# A nanobody against an archaeal Pcc1-like subunit

How does a binder cover a surface where oily side chains, charges and exposed backbone lie side by side? Burying hydrophobic groups is favorable, but any polar group stripped of water needs a new partner. This site on the archaeal Pcc1-like subunit of the KEOPS complex poses that problem across strands, a helix and loops.

Target sequence: MIYGEFEIELGEHSGIIYNSLIPELRNIPSQKSNIYLALDGGTVKIRAEAEDIVSLRAALNTWLRFIKIAYDMVVIK

Starting nanobody: QVQLVESGGGLVQPGGSLRLSCAASGIDLEFSILGWYRQAPGKQRELVARSISDDTTNYADSVKGRFTISRDNDKSTVYLQMNSLKPEDTAVYYCNIDEVKNGNEEDNESWGQGTQVTVSS

The predicted pose of the binder on its target:
Amino acid sequence: MIYGEFEIELGEHSGIIYNSLIPELRNIPSQKSNIYLALDGGTVKIRAEAEDIVSLRAALNTWLRFIKIAYDMVVIK
Amino acid sequence: QVQLVESGGGLVQPGGSLRLSCAASGIDLEFSILGWYRQAPGKQRELVARSISDDTTNYADSVKGRFTISRDNDKSTVYLQMNSLKPEDTAVYYCNIDEVKNGNEEDNESWGQGTQVTVSS
């Protein structure tokens, strides 16, 4: 297993965005990959564990897209 | 596997203080929601304190201003500082840790065995 992490400073919107991601996280089976979510002040952090770099890239890109969607819904009309 | 061990309970006089600890192994507290619950004899278990992060905490109304939940991620330990204790705080206190990861919430949630807190003269 290899892993990657990223964090995004979202300021006052971090809590709402974090909470909107929880349902997406819980619906993903844990068979082949692990995705972890954390909130720290104004920062949302994602950790993905995957078996290879191709799968890791796919996981990180998926979760960045989820955060963008949540951000657009909260910040941009 | 995940193991939670509570400590720090005991007998204390009204107005006193206790600090509960919950030592966690096999889990990363950074990616976890932390909680303390309590259950008095003949009553349902109730939420006392919950922490998503250091900045995001919730408390039962009966303990606000008196109890503080905190964490030390490097030591994998969750704390509950209990001040100005009252007889009605007498209960078994349980540590609860919920790993925020994919999969069933029930599979990612862990409970300690509990520590007794008794507030009496």
């Amino acid at each position: 297993m290899i892993y990657g992490e990223f964090e995004i400073e979202l300021g006052e919107h971090s809590g709402i965005i974090y909470n909107s991601l929880i349902p997406e996280l819980r619906n993903i089976p844990s068979q082949k990959s692990n995705i972890y979510l954390a909130l720290d002040g104004g920062t949302v952090k994602i950790r993905a564990e995957a078996e290879d770099i191709v799968s890791l890239r796919a996981a990180l890109n998926t979760w960045l897209r989820f955060i963008k969607i949540a951000y657009d819904m909260v910040v941009i009309k | 596997q995940v193991q939670l061990v509570e400590s720090g309970g005991g007998l204390v006089q009204p107005g006193g203080s206790l600090r509960l600890s919950c030592a966690a192994s096999g889990i990363d507290l950074e990616f976890s929601i932390l909680g303390w619950y309590r259950q008095a004899p003949g009553k349902q278990r109730e939420l006392v304190a919950r922490s998503i992060s250091d900045d995001t905490t919730n408390y039962a109304d009966s303990v606000k201003g008196r109890f503080t939940i905190s964490r030390d991620n490097d030591k994998s330990t969750v704390y509950l500082q209990m001040n100005s204790l009252k007889p009605e705080d007498t209960a078994v206190y349980y540590c609860n840790i919920d790993e925020v990861k994919n999969g069933n919430e029930e599979d990612n949630e862990s409970w300690g065995q509990g520590t007794q807190v008794t507030v009496s003269s």

All structures here are computed, and binding outcomes reflect a model's assessment of each interface rather than measurements. Numbering is sequential along each chain, not by an antibody scheme. Changes are always in the binder, and each mutant is built on and compared with the best so far, called the working design.

## CDR1 and CDR2 along the target's strands

The first mutant combines L29F in CDR1, where leucine has no steady target contact, with T56H in CDR2, where threonine grazes target L39. The predicted effect on binding is favorable, and both changes are kept. H56 packs against target L39 and hydrogen-bonds to the G41 backbone, while binder S53 and D55 also gain hydrogen bonds to target backbone. F29 makes no steady contact, so histidine is the likelier contributor, though the pair is not separated.

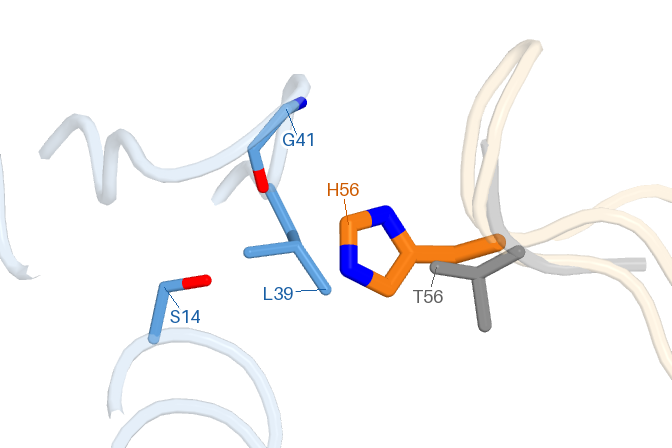
T56H near target S14, L39 and G41, with the old side chain gray, the new one orange and target residues blue. These views use one predicted model apiece and draw its polar contacts as dashes; a bond that most other predictions lack is treated as absent in the text.

Next come D55N in CDR2 and V100F, K101R and N108F in CDR3. Binder D55 hydrogen-bonds to target G41 but sits near the like-charged D40. V100 pairs backbones with target L37, K101 contacts target R26, N34 and Y36, and N108 brushes R26. With these changes, binding is likely to be far poorer. The model cannot place the binder confidently, perhaps because bulkier residues crowd CDR3.

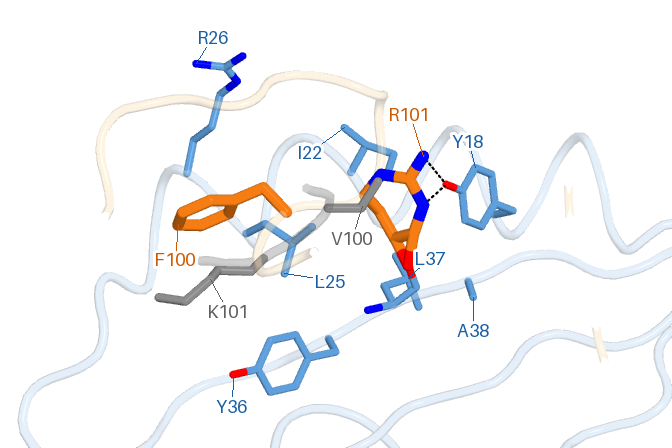
V100F and K101R near target Y18, R26, Y36 and L37.

F31W enlarges a CDR1 ring lying on target Y36, L37, A38, K45 and R47, while S53A removes a CDR2 hydroxyl bonded to the target L39 backbone. Predicted binding is worse than that of the working design. W31 additionally reaches target I46, but A53 loses its hydrogen bond, as do binder D55 and H56 with target G41. Extra ring area may not repay a loosened CDR2.

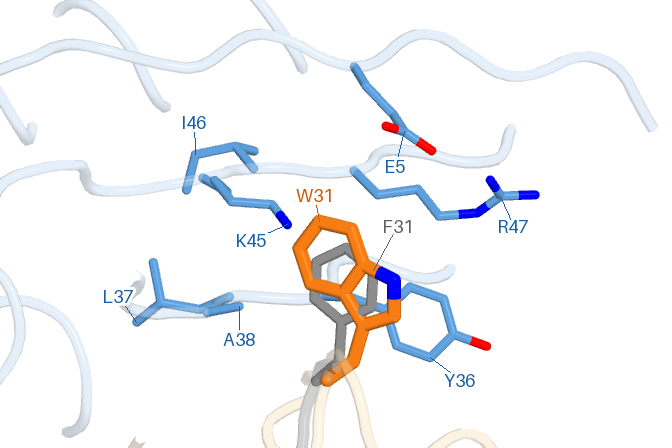
F31W near target Y36, A38, K45, I46 and R47.

## CDR3 and the flanking contacts

V100W and E105W replace the valine paired with target L37 and a glutamate resting on target R26. This variant looks like a far worse binder in the prediction. No reliable pose emerges, and two large rings may be more than the loop can accommodate here.

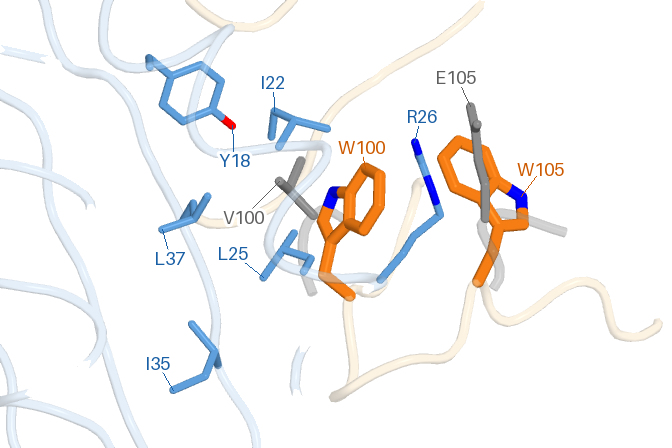
V100W and E105W near target Y18, L25, R26 and L37.

D98V removes a salt bridge to target R26, and V100L lengthens the side chain against target L37. The computed effect is unfavorable. L100 keeps the backbone pairing and reaches target Y18, but V98 has no steady contact. Binder E105 now forms a salt bridge with R26, while E99 and K101 lose their hydrogen bonds to it, and S53 loses its bond to target L39. These polar losses may outweigh the added packing.

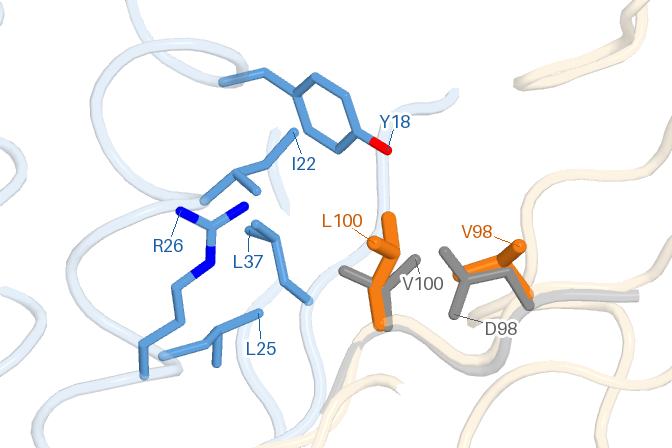
D98V and V100L near target Y18, R26 and L37.

F31V shrinks the ring on the target's strands. N102I replaces an asparagine that nestles against target L25, I28 and N34 and hydrogen-bonds to the backbone of P29, S33 and I35. If both are made, binding is likely to be much poorer. The placement becomes uncertain, plausibly because valine covers less surface and an isoleucine side chain cannot hydrogen-bond.

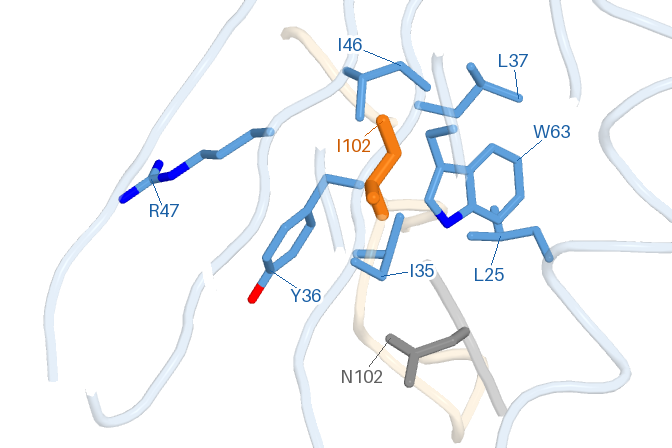
N102I overlaid on the earlier design's pose, near target L25, I35 and Y36.

I52K alters a CDR2 residue packed on target Y18 and L39, and E105Y alters the glutamate beside target R26. Modelled binding is far worse than the working design's, with no dependable pose. Burying a lysine charge on a hydrophobic patch is a plausible cost, though the tyrosine may also contribute.

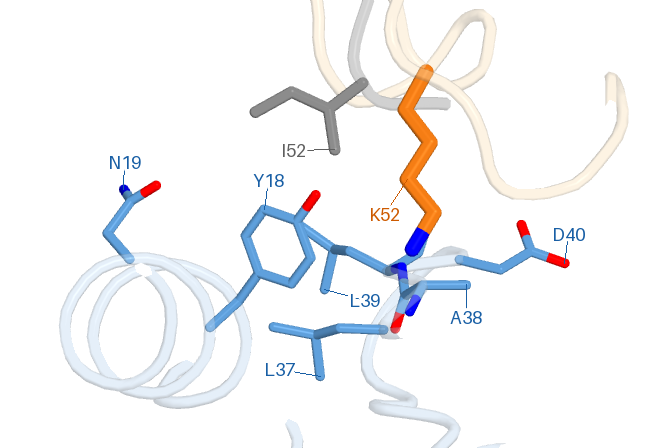
I52K overlaid on the earlier design's pose, near target Y18, L37 and L39.

I52V trims that same contact with target Y18 and L39. It comes with V100P, N102F and G103K, at positions that pair backbones with target L37, I35 and I28, respectively. The variant looks, by prediction, like a much worse binder, and its pose is unresolved. Proline lacks a backbone NH and phenylalanine lacks asparagine's side-chain amide, so either could disrupt CDR3's hydrogen bonding.

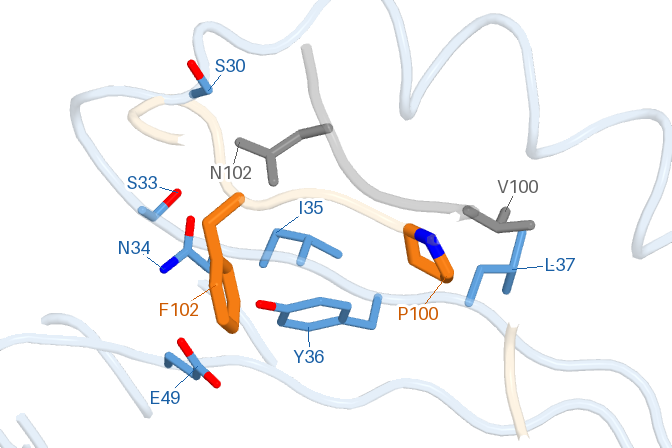
V100P and N102F overlaid on the earlier design's pose, near target N34, I35, Y36 and L37.

Another mutant joins F31I, I33T, E99R and V100M. The old residues cover the target's strands, graze its Y18, contact its R26 and Y36, and pair with its L37, in that order. The predicted effect is strongly unfavorable, leaving no trustworthy pose. Losing the aromatic ring is one suspect, and bringing an arginine near target R26 is another.

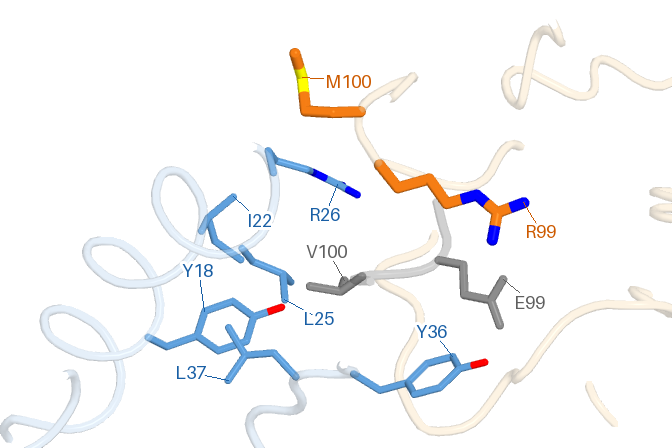
E99R and V100M overlaid on the earlier design's pose, near target R26, Y36 and L37.

## Around target Y36 and the helix

D28L stands alone. This CDR1 aspartate forms a salt bridge with target R47 in the starting design but only skims it in the working design. With the change, binding is likely to be better, and it is carried forward. L28 packs on target Y36 and R47, although binder S53 and D55 lose their hydrogen bonds to target backbone. Leucine probably suits the tyrosine ring and arginine's hydrocarbon stem better than a loosely engaged charge does.

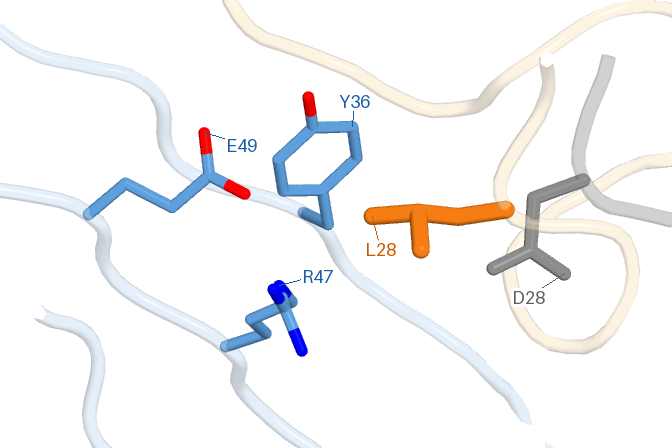
D28L near target Y36, R47 and E49.

L28D reverses that change, alongside I33L, E99P and V100L. Binder I33 and E99 lightly touch target Y18 and Y36, respectively, and V100 pairs with target L37. Predicted binding is far worse than that of the working design, and the binder has no settled position. Earlier complexes accommodate D28 and L100 separately, so suspicion falls on proline distorting CDR3, or on the combination.

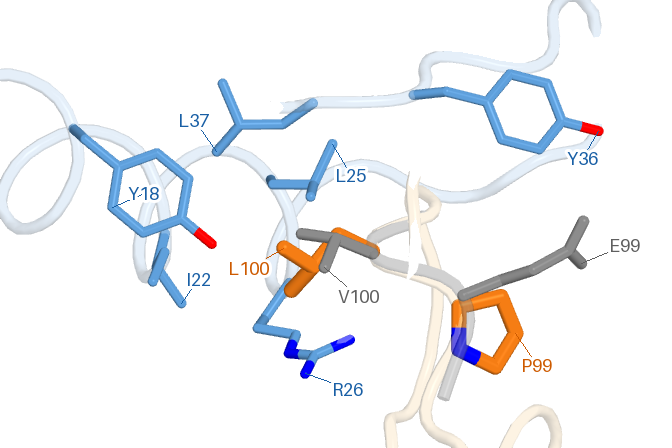
E99P and V100L near target R26, Y36 and L37.

E30T and E105Q remove salt bridges to target K45 and R26, while I33F and H56Y enlarge residues touching target Y18 and L39. The modelled variant looks like neither a better nor a worse binder, and is not kept. F33 packs on target Y18 and I22, and Y56 on G15 and L39. T30 only brushes target A38, Q105 still rests on R26, and binder I52 loses contact with L39. New packing may roughly offset the lost interactions.

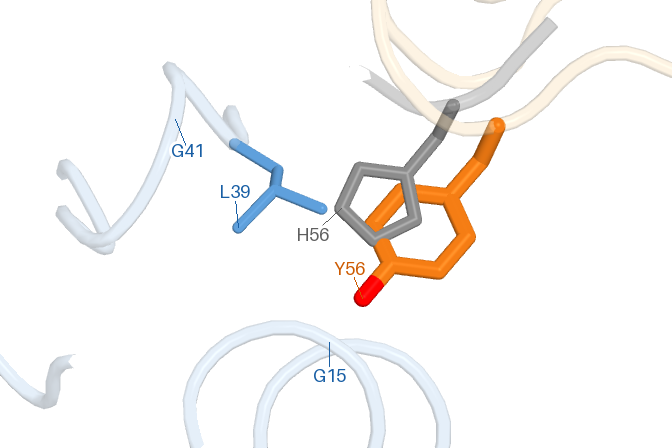
H56Y near target G15, L39 and G41.

L28D, which gives up packing on target Y36 and R47, is now paired with K101V. The lysine hydrogen-bonds to target N34 and lies against Y36. The computed effect is strongly unfavorable, with no credible pose. L28D alone would simply restore the previous working design, which has a defined pose, so this implicates K101V. Valine offers neither lysine's reach nor its hydrogen-bonding tip.

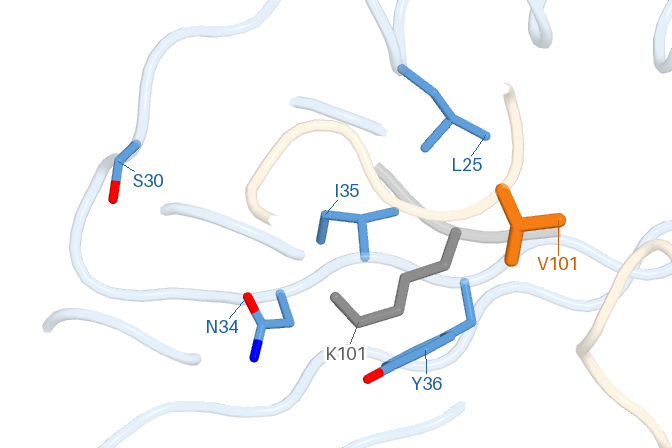
K101V near target N34, I35 and Y36.

I52V returns, shortening the side chain on target Y18 and L39, with E99L, G103Q and N104G. Binder E99 grazes target Y36, G103 pairs backbones with target I28, and N104 has no steady contact. With all four, binding is likely to be better, and this becomes the working design. V52 keeps both partners and L99 packs on target Y36, while Q103 gives up the pairing and only brushes target S30. G104 remains out of contact, and binder V100 and E105 lose some packing. Leucine on the tyrosine is a plausible benefit, but no change is isolated.

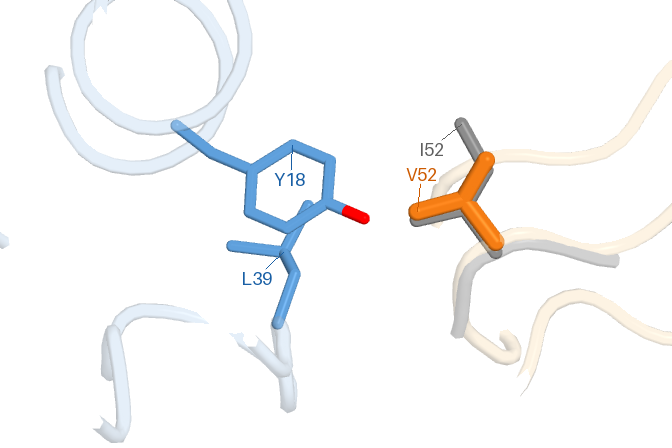
I52V near target Y18 and L39.

## The loop margins and the strand edge

L34V in CDR1 and D54G in CDR2 alter binder residues with no steady target contact. Predicted binding is on par with the working design, which stays unchanged. Neither new residue engages the target, consistent with a peripheral role, although binder V100 regains packing on target L37.

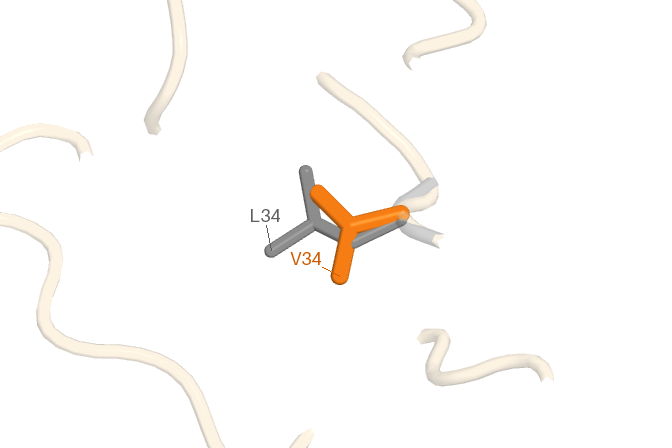
L34V, with no target residue close enough to be drawn.

L99M and V100A change the leucine on target Y36 and the valine paired with target L37. This variant looks like a worse binder in the model. Yet M99 keeps the packing and adds a backbone hydrogen bond to target R26, A100 pairs with and packs on L37, and binder D98 gains a salt bridge to R26. The contacts do not explain the decline.

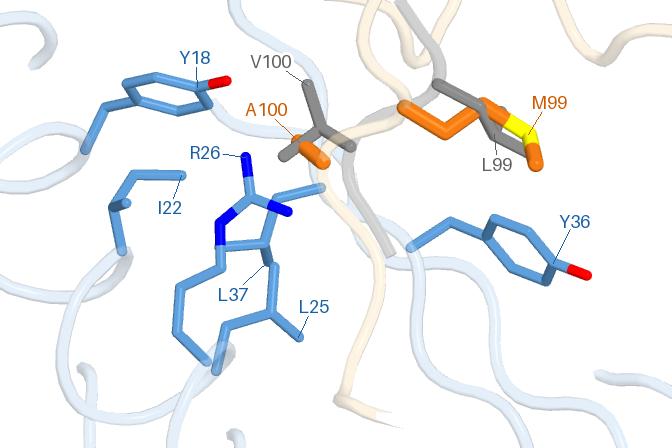
L99M and V100A near target R26, Y36 and L37.

V100F and N102V alter the residue paired with target L37 and the asparagine bonded to the backbone of target I28, P29, S33 and I35. The predicted effect is strongly unfavorable, and no convincing pose remains. Added bulk at 100 and lost hydrogen bonds at 102 could each be responsible.

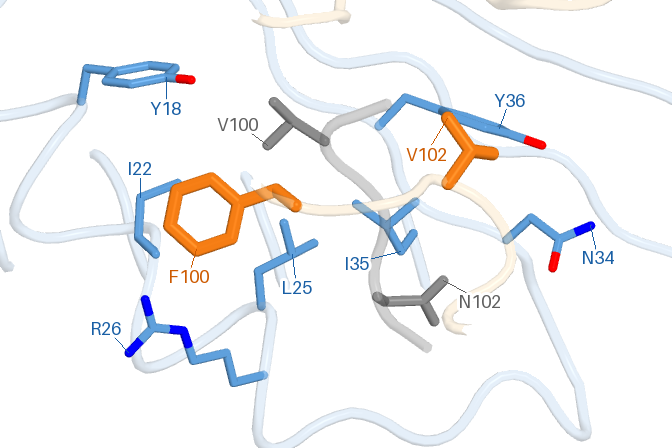
V100F and N102V overlaid on the earlier design's pose, near target L25, N34 and I35.

## What the target asks of a binder

The best design carries D28L, L29F, I52V, T56H, E99L, G103Q and N104G. It has a confidently modelled interface and is predicted to bind far better than the start.

Final sequence: QVQLVESGGGLVQPGGSLRLSCAASGILFEFSILGWYRQAPGKQRELVARSVSDDHTNYADSVKGRFTISRDNDKSTVYLQMNSLKPEDTAVYYCNIDLVKNQGEEDNESWGQGTQVTVSS

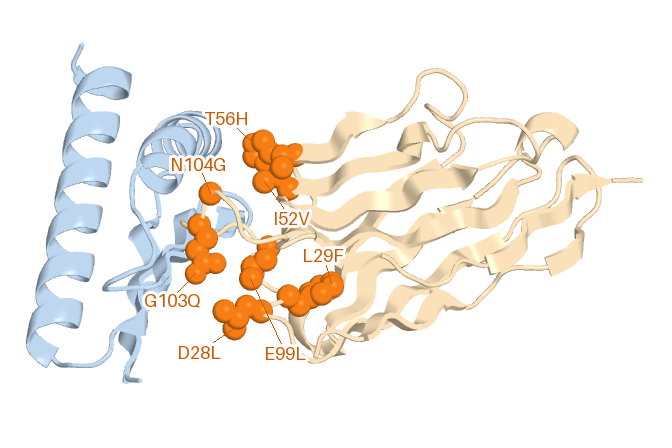
The final complex, with the target pale blue, the binder pale orange and side chains that differ from the start as orange spheres.

The predictions favor keeping the binder's V100, K101 and N102: a compact residue pairing with target L37, a lysine reaching N34 and Y36, and a small amide bonding to the target's loop backbone. Every mutant altering these fares worse, although each includes other changes.

Around that core, they favor binder F31 across the strands and leucines at 28 and 99 against target Y36, with the clearest evidence for 28. In CDR2, a branched hydrophobic residue at 52 suits target Y18 and L39, and a ring at 56 suits L39. Binder E30 retains its salt bridge to target K45, but does not appear essential.

The predictions argue against large rings at binder position 100, proline at 99 or 100, hydrophobic replacements at 101 or 102, a charge at 52, and losing the ring at 31. These cautions rest mostly on combined changes, so they are inferences about which residue is at fault.